# A nanobody against phosphoribosyl-ATP diphosphatase

The surface covered by this nanobody on phosphoribosyl-ATP diphosphatase had two parts: a helical face, where charged side chains lay beside a small hydrophobic patch, and an adjoining, mostly polar loop. The nanobody's CDR2 lay mainly along the helix, while CDR1 and CDR3 reached the loop. All structures and binding outcomes here were predicted by computer, and none was measured.

Target sequence: MSYQKDVEKFMLAGEQSITTTPELKNDQSQLYMNLITEEYKETLSAFKDNDMIEVADGLADMVWVIMGMCNSCGIDFDSVWKEVKESNMSKFVDGKSIKNAHGKIMKPDTYFKPNIKKALGLE

Starting nanobody: EVQLVESGGGLVQPGRSLTLSCAASGSLVSNYVMGWYRQAPGKQRELVAAIGPRATAYADSVKGRFTISRDNAKNSIYLQMNSLRPEDTALYYCARLPKSPSGETYWGQGTQVTVSS

Residues are numbered sequentially along each chain, without an antibody numbering scheme. Each variant was made from the best design so far, called the baseline, and compared with it.

## CDR1 and CDR2 at the helix and loop

The first variant carried N31I/R54Y. In CDR1, Asn31 had made a backbone hydrogen bond to target Thr20. In CDR2, Arg54 had rested against target Gln4, Lys5 and Glu8, forming both a salt bridge and a backbone hydrogen bond with Glu8. Predicted affinity fell sharply, and no reliable binding pose emerged. Tyrosine cannot supply arginine's positive charge, a plausible cause, although the two edits were not separated.

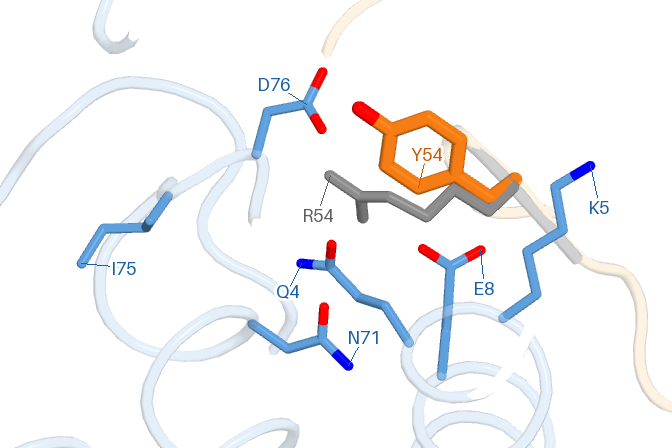
R54Y, with the old side chain in gray, the new one in orange, and target residues including Gln4, Lys5 and Glu8 in blue. Only one of the repeated predictions is pictured each time, with dashes for its possible hydrogen bonds; the discussion ignores those that don't recur across predictions.

G52K/R54S changed the same arginine along with CDR2's Gly52, which had only grazed target Glu8 and Leu12. This variant was predicted to bind far worse and could not be placed with confidence. A lysine nearby apparently did not make up for the arginine, and its bulk may have added a problem.

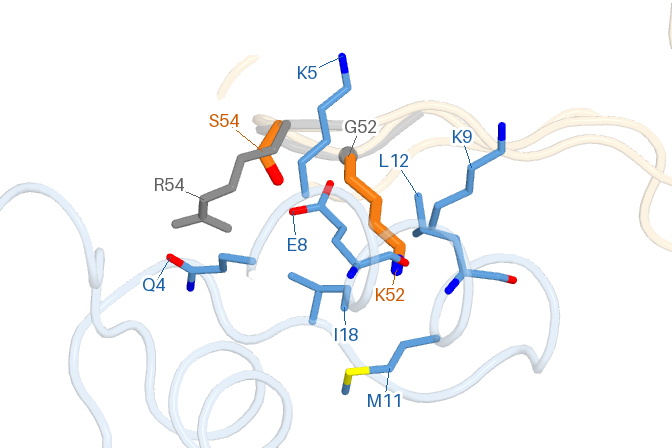
G52K/R54S laid onto the baseline pose, near target Lys5, Glu8 and Leu12.

V33I added a single carbon to a CDR1 valine that sat against target Leu12 and Ile18. The modelled interface deteriorated. Isoleucine touched the same two residues, so the contacts did not explain the loss; perhaps valine already filled the available space.

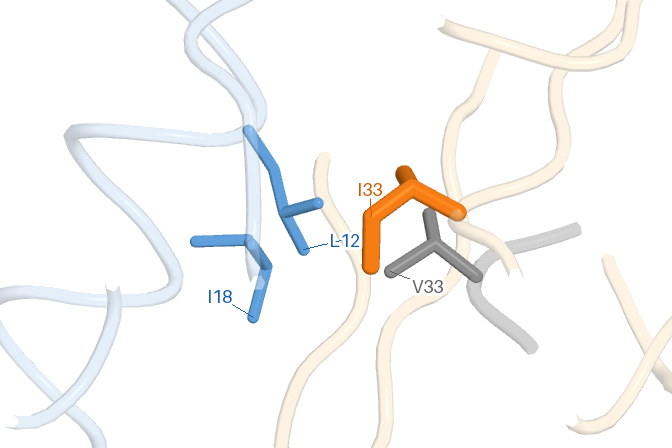
V33I beside target Leu12 and Ile18.

In CDR2, P53N replaced a proline that had lain against target Glu8, Ile18 and Thr20. A large fall in predicted affinity followed, leaving the pose uncertain. Proline restricts the backbone and offers a compact nonpolar surface, and a flexible, polar asparagine probably provided neither benefit.

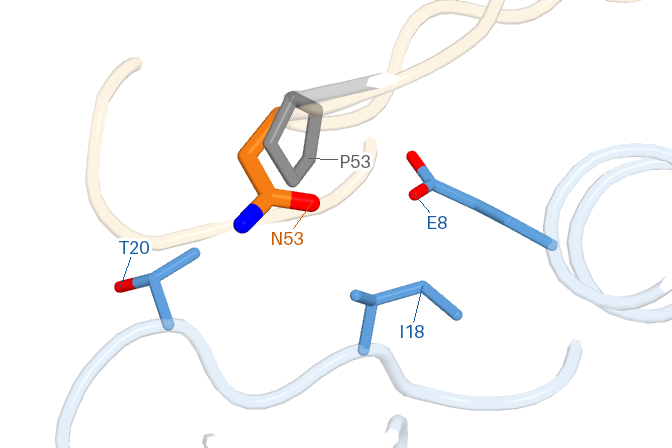
P53N among target Glu8, Ile18 and Thr20.

G52Q/A55K altered the lightly contacting Gly52 and its CDR2 neighbour Ala55, which had touched target Glu8 and Lys9 and made a backbone hydrogen bond to Glu8. The modelled interface deteriorated badly, with no dependable arrangement of the two proteins. Either longer side chain might have crowded the helix, and the new lysine might have been repelled by target Lys9.

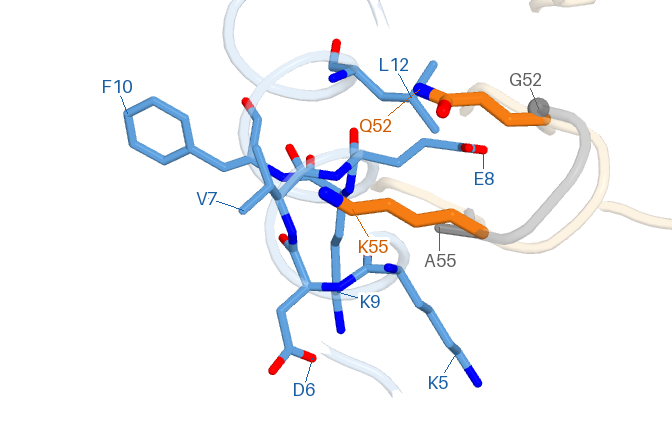
G52Q/A55K superimposed on the baseline pose, with target Glu8, Lys9 and Leu12.

## The helical face and CDR3

A55I/P98F enlarged that same alanine beside target Glu8 and Lys9, together with CDR3's Pro98, which had scarcely reached target Ile18. The pair was predicted to bind much worse, and its position on the target was unresolved. A branched isoleucine may not have fitted against the helix, or losing proline may have reshaped CDR3.

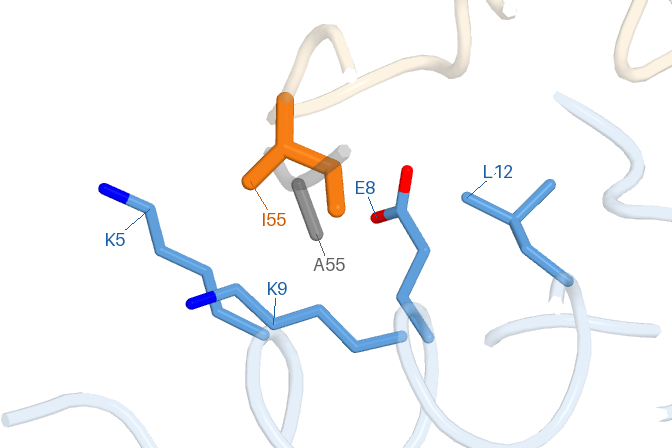
A55I next to target Lys5, Glu8, Lys9 and Leu12.

R54Q/K99T exchanged the arginine paired with target Glu8 and a CDR3 lysine that had a backbone hydrogen bond to target Thr19. Predicted affinity fell steeply, and no trustworthy complex was obtained. Glutamine can donate hydrogen bonds but cannot form a salt bridge, which may have mattered, though K99T could also have contributed.

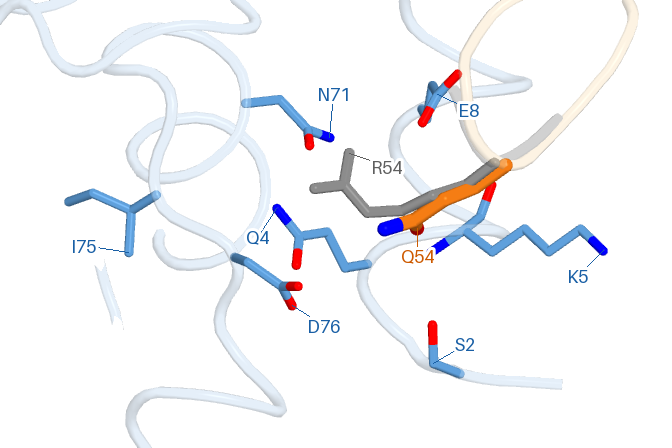
R54Q with target residues including Gln4, Glu8 and Asp76.

R54H changed only the arginine lying across target Gln4, Lys5 and Glu8. On its own, this edit made the modelled interface deteriorate severely and left the pose in doubt. Histidine is shorter and mostly uncharged at neutral pH, so it probably lacked both the reach and the charge to pair with Glu8.

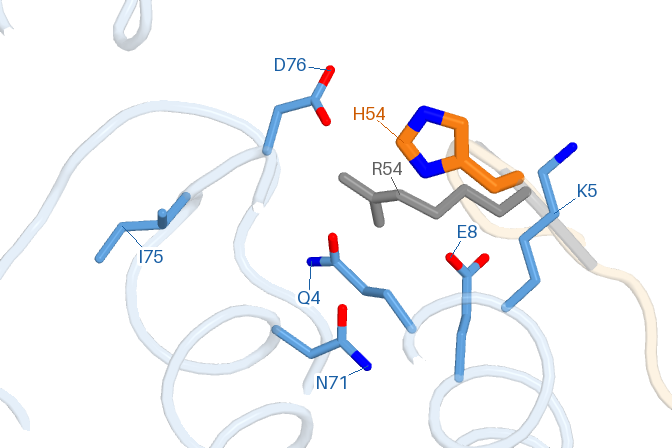
R54H facing target Gln4, Lys5, Glu8 and Asp76.

T56D/P101H combined edits in two loops. CDR2's Thr56 had only brushed target Lys9 and Leu12, while CDR3's Pro101 had rested on target Ser17, Asn26 and Gln28. Predicted affinity rose, and both edits entered the baseline.

The new Asp56 formed a salt bridge and a backbone hydrogen bond with target Lys9. His101 kept the proline's packing partners and added a hydrogen bond to target Ser17 and a backbone hydrogen bond to target Glu23. Elsewhere, binder Lys99 gained a backbone-to-backbone hydrogen bond with target Thr20, while framework Tyr37 lost its hydrogen bond to target Glu15. Charge pairing at the helix and extra bonding at the loop were both plausible benefits, but neither edit could be credited alone.

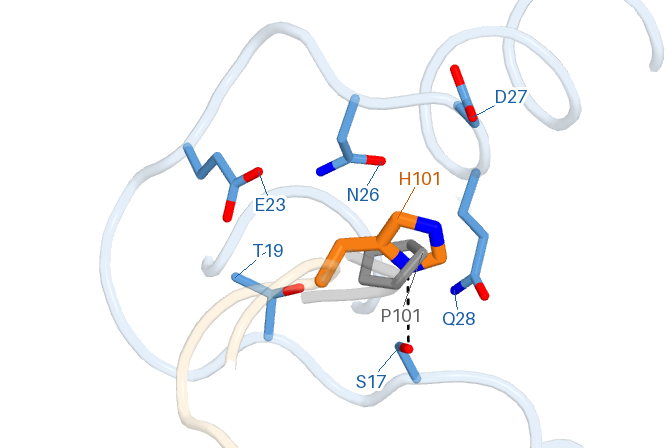
P101H beside target Ser17, Glu23, Asn26 and Gln28.

R54E/A55H was made on this new baseline, where binder Arg54 also hydrogen-bonded to target Gln4 and formed salt bridges with both Glu8 and Asp76. Binder Ala55 lay against target Lys5, Glu8 and Lys9. The variant was predicted to bind far worse and had no convincing pose. Glutamate would have faced two acidic residues, making repulsion a likely factor, and histidine may have been too bulky at position 55.

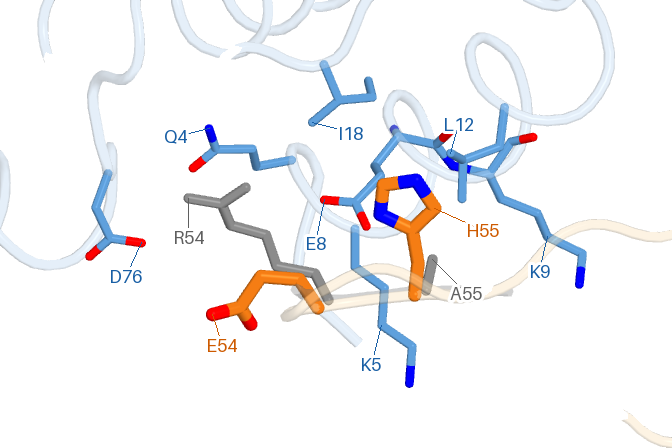
R54E/A55H laid onto the baseline pose, near target Glu8, Lys9 and Asp76.

N31H/H101K replaced the asparagine bonded to target Thr20 and the histidine contacting target Ser17, Glu23, Asn26 and Gln28. The modelled interface deteriorated greatly. His31 preserved the backbone hydrogen bond to Thr20, but Lys101 made only a backbone hydrogen bond to Ser17. Binder Asp56 lost its salt bridge, and binder Lys99 traded its backbone bond with target Thr20 for one with Thr19. The thinner CDR3 contacts and missing salt bridge offered a likely explanation, without excluding a cost from N31H.

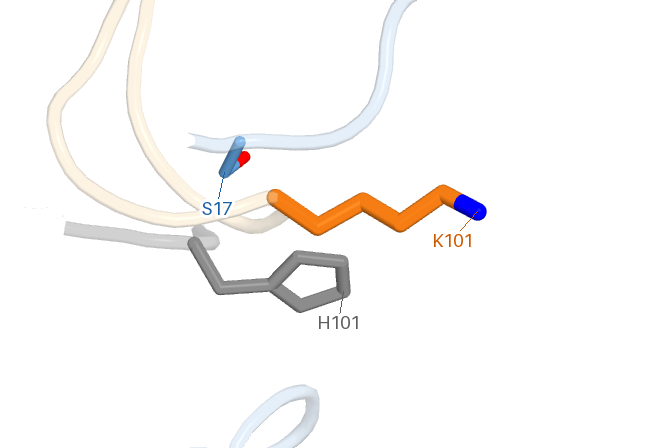
H101K and target Ser17, with the baseline binder laid onto the variant's pose.

## CDR2 around target Glu8 and Leu12

R54Q/A55R removed the arginine bridging target Glu8 and Asp76 and put one at the next position, where alanine had sat against the helix. Predicted affinity fell a long way, and the nanobody could not be reliably positioned. Net charge was unchanged, which suggested that the placement of the charge, or the room at position 55, mattered more than the total.

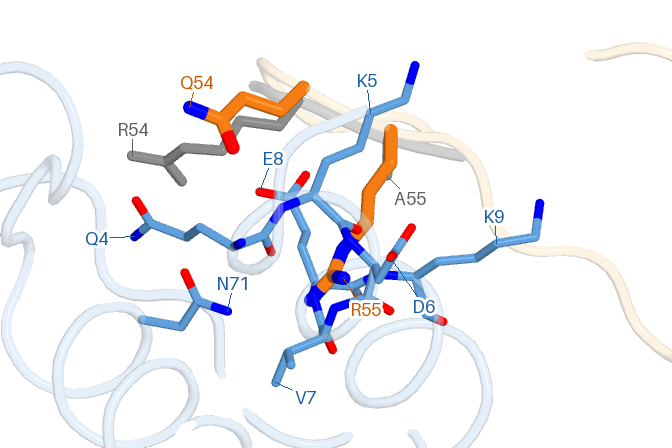
R54Q/A55R overlaid on the baseline pose, with target Gln4, Lys5, Glu8 and Lys9.

A57L enlarged a CDR2 alanine that touched target Leu12 and Ala13. The result was predicted to bind much worse. Leucine kept both partners, but binder Leu47 lost contact with target Glu15, binder Ala50 left target Leu12, and Asp56 lost its backbone hydrogen bond to target Lys9. New hydrogen bonds from binder Lys99 to target Thr19 and Thr21 did not compensate. Although suited to a hydrophobic patch, leucine seemed to prop its neighbours away from the surface.

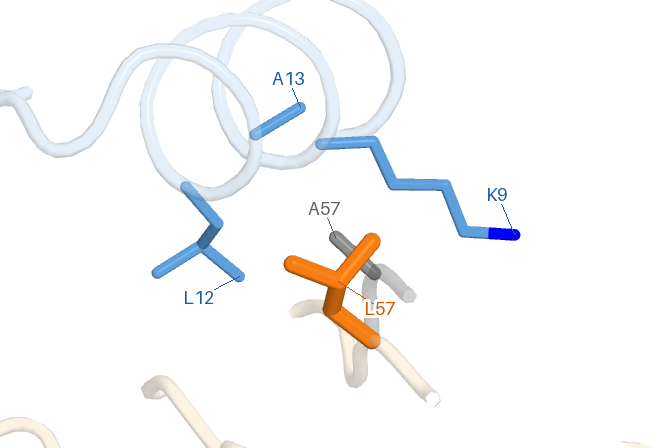
A57L by target Lys9, Leu12 and Ala13.

G52L gave a side chain to the glycine that had just skirted target Glu8 and Leu12. Predicted affinity fell heavily. Leu52 packed against target Glu8, Lys9 and Leu12, but framework Leu47 switched from target Glu15 to Leu12, binder Ala50 lost Leu12, and binder Asn31 lost its bond to target Thr20. This single edit suggested that glycine's value lay in letting the surrounding residues settle close to the target.

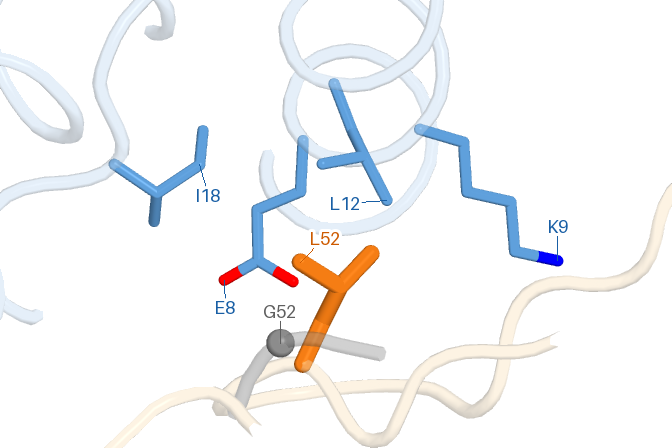
G52L among target Glu8, Lys9, Leu12 and Ile18.

V33F/R54H placed rings at the valine touching target Leu12 and Ile18 and at the arginine paired with target Glu8 and Asp76. The modelled interface deteriorated drastically, yielding no credible pose. R54H alone had done similar damage to the starting design, so the effect of phenylalanine could not be judged.

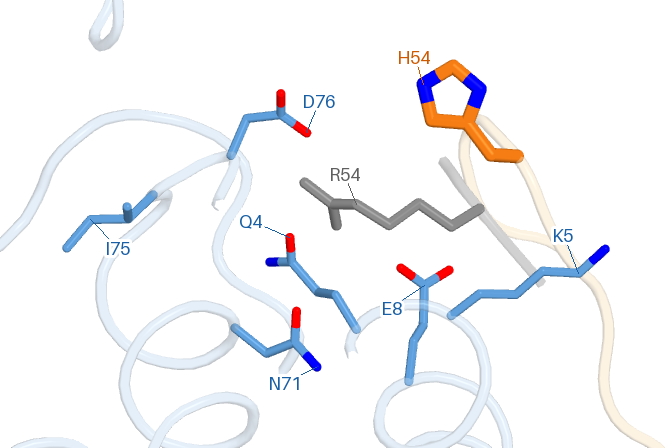
R54H in the variant laid onto the baseline pose, near target Gln4, Glu8 and Asp76.

N31S/G52R shortened the CDR1 residue bonded to target Thr20 and introduced arginine at the glycine near target Glu8 and Leu12. This combination was predicted to bind far worse, and its contacts could not be assigned. Despite the nearby acid, arginine was probably too large, in keeping with the other replacements of Gly52. The serine's share remained unknown.

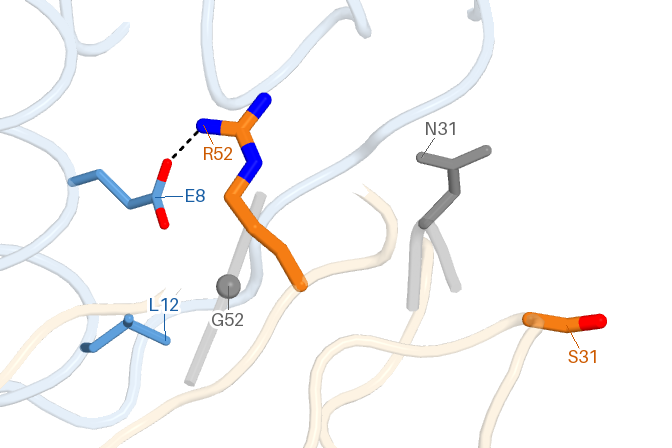
N31S/G52R with target Glu8 and Leu12.

R54T put a short, branched, polar residue in place of the arginine that spanned target Gln4, Lys5, Glu8 and Asp76. Predicted affinity fell sharply, with no well-defined pose. As with the other replacements here, the likely cause was the loss of a long side chain carrying positive charge to the target's acids.

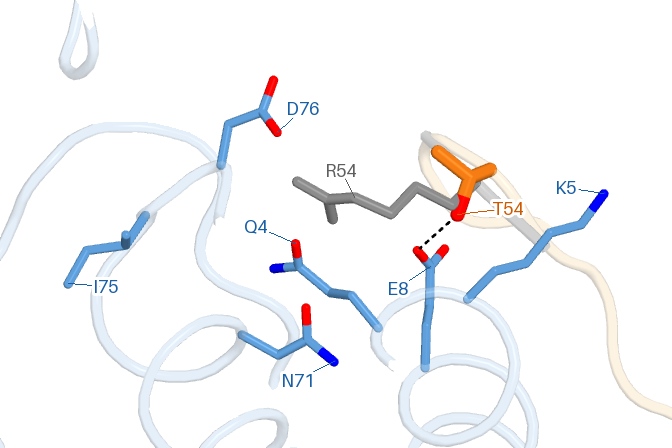
R54T facing target Gln4, Lys5, Glu8 and Asp76.

## CDR3 and the polar loop

H101S reduced the size of the CDR3 residue that had hydrogen bonds with target Ser17 and Glu23 and also lay against Asn26 and Gln28. The modelled interface improved, and the edit was kept. Ser101 retained the backbone hydrogen bond to Glu23, added another hydrogen bond to it, and still touched Asn26, while giving up Ser17 and Gln28. Binder Lys99 gained packing against target Thr21. A small hydroxyl group suits a glutamate partner, and that pairing may have outweighed histidine's broader contact.

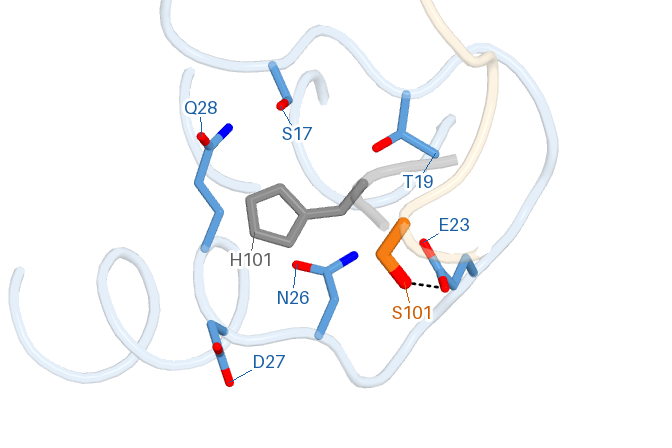
H101S beside target Ser17, Glu23, Asn26 and Gln28.

## The interface as a whole

The best design overall carried T56D/P101S relative to the starting nanobody and was predicted to bind far better, with a confidently modelled interface.

Final nanobody: EVQLVESGGGLVQPGRSLTLSCAASGSLVSNYVMGWYRQAPGKQRELVAAIGPRADAYADSVKGRFTISRDNAKNSIYLQMNSLRPEDTALYYCARLPKSSSGETYWGQGTQVTVSS

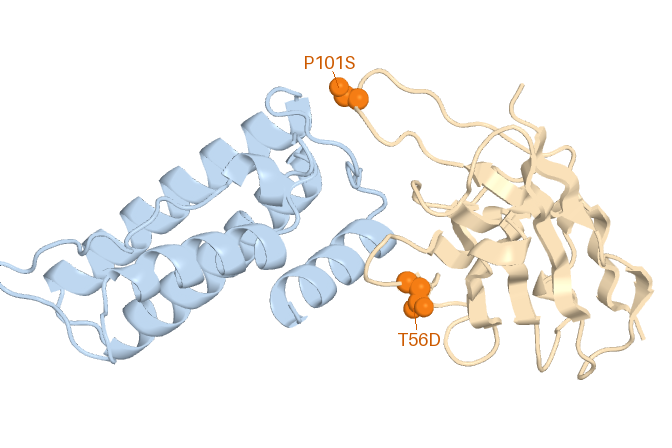
The whole final complex, with the target in pale blue, the binder in pale orange, and side chains that differ from the start as orange spheres.

At the helix, the predictions favored complementary charges in CDR2. Arg54 paired with target Glu8 and Asp76, and every variant lacking it was predicted to bind far worse. Asp56 paired with target Lys9, although its benefit was never isolated.

Around these charges, the predictions favored compact binder residues: Val33 on target Leu12 and Ile18, Pro53 between helix and loop, and Gly52 and Ala57 close to the helix. Ala55 probably belonged with them, but was changed only alongside other positions. At the target's loop, the preferred design had backbone hydrogen bonds from binder Asn31 and Lys99 to Thr20, and a small polar residue at binder position 101 engaging Glu23.

The changes to avoid, by these predictions, were removing or reversing the charge of Arg54, giving up the rigid Pro53, and adding bulk at binder positions 33, 52 or 57, even where the larger side chain made new contacts of its own.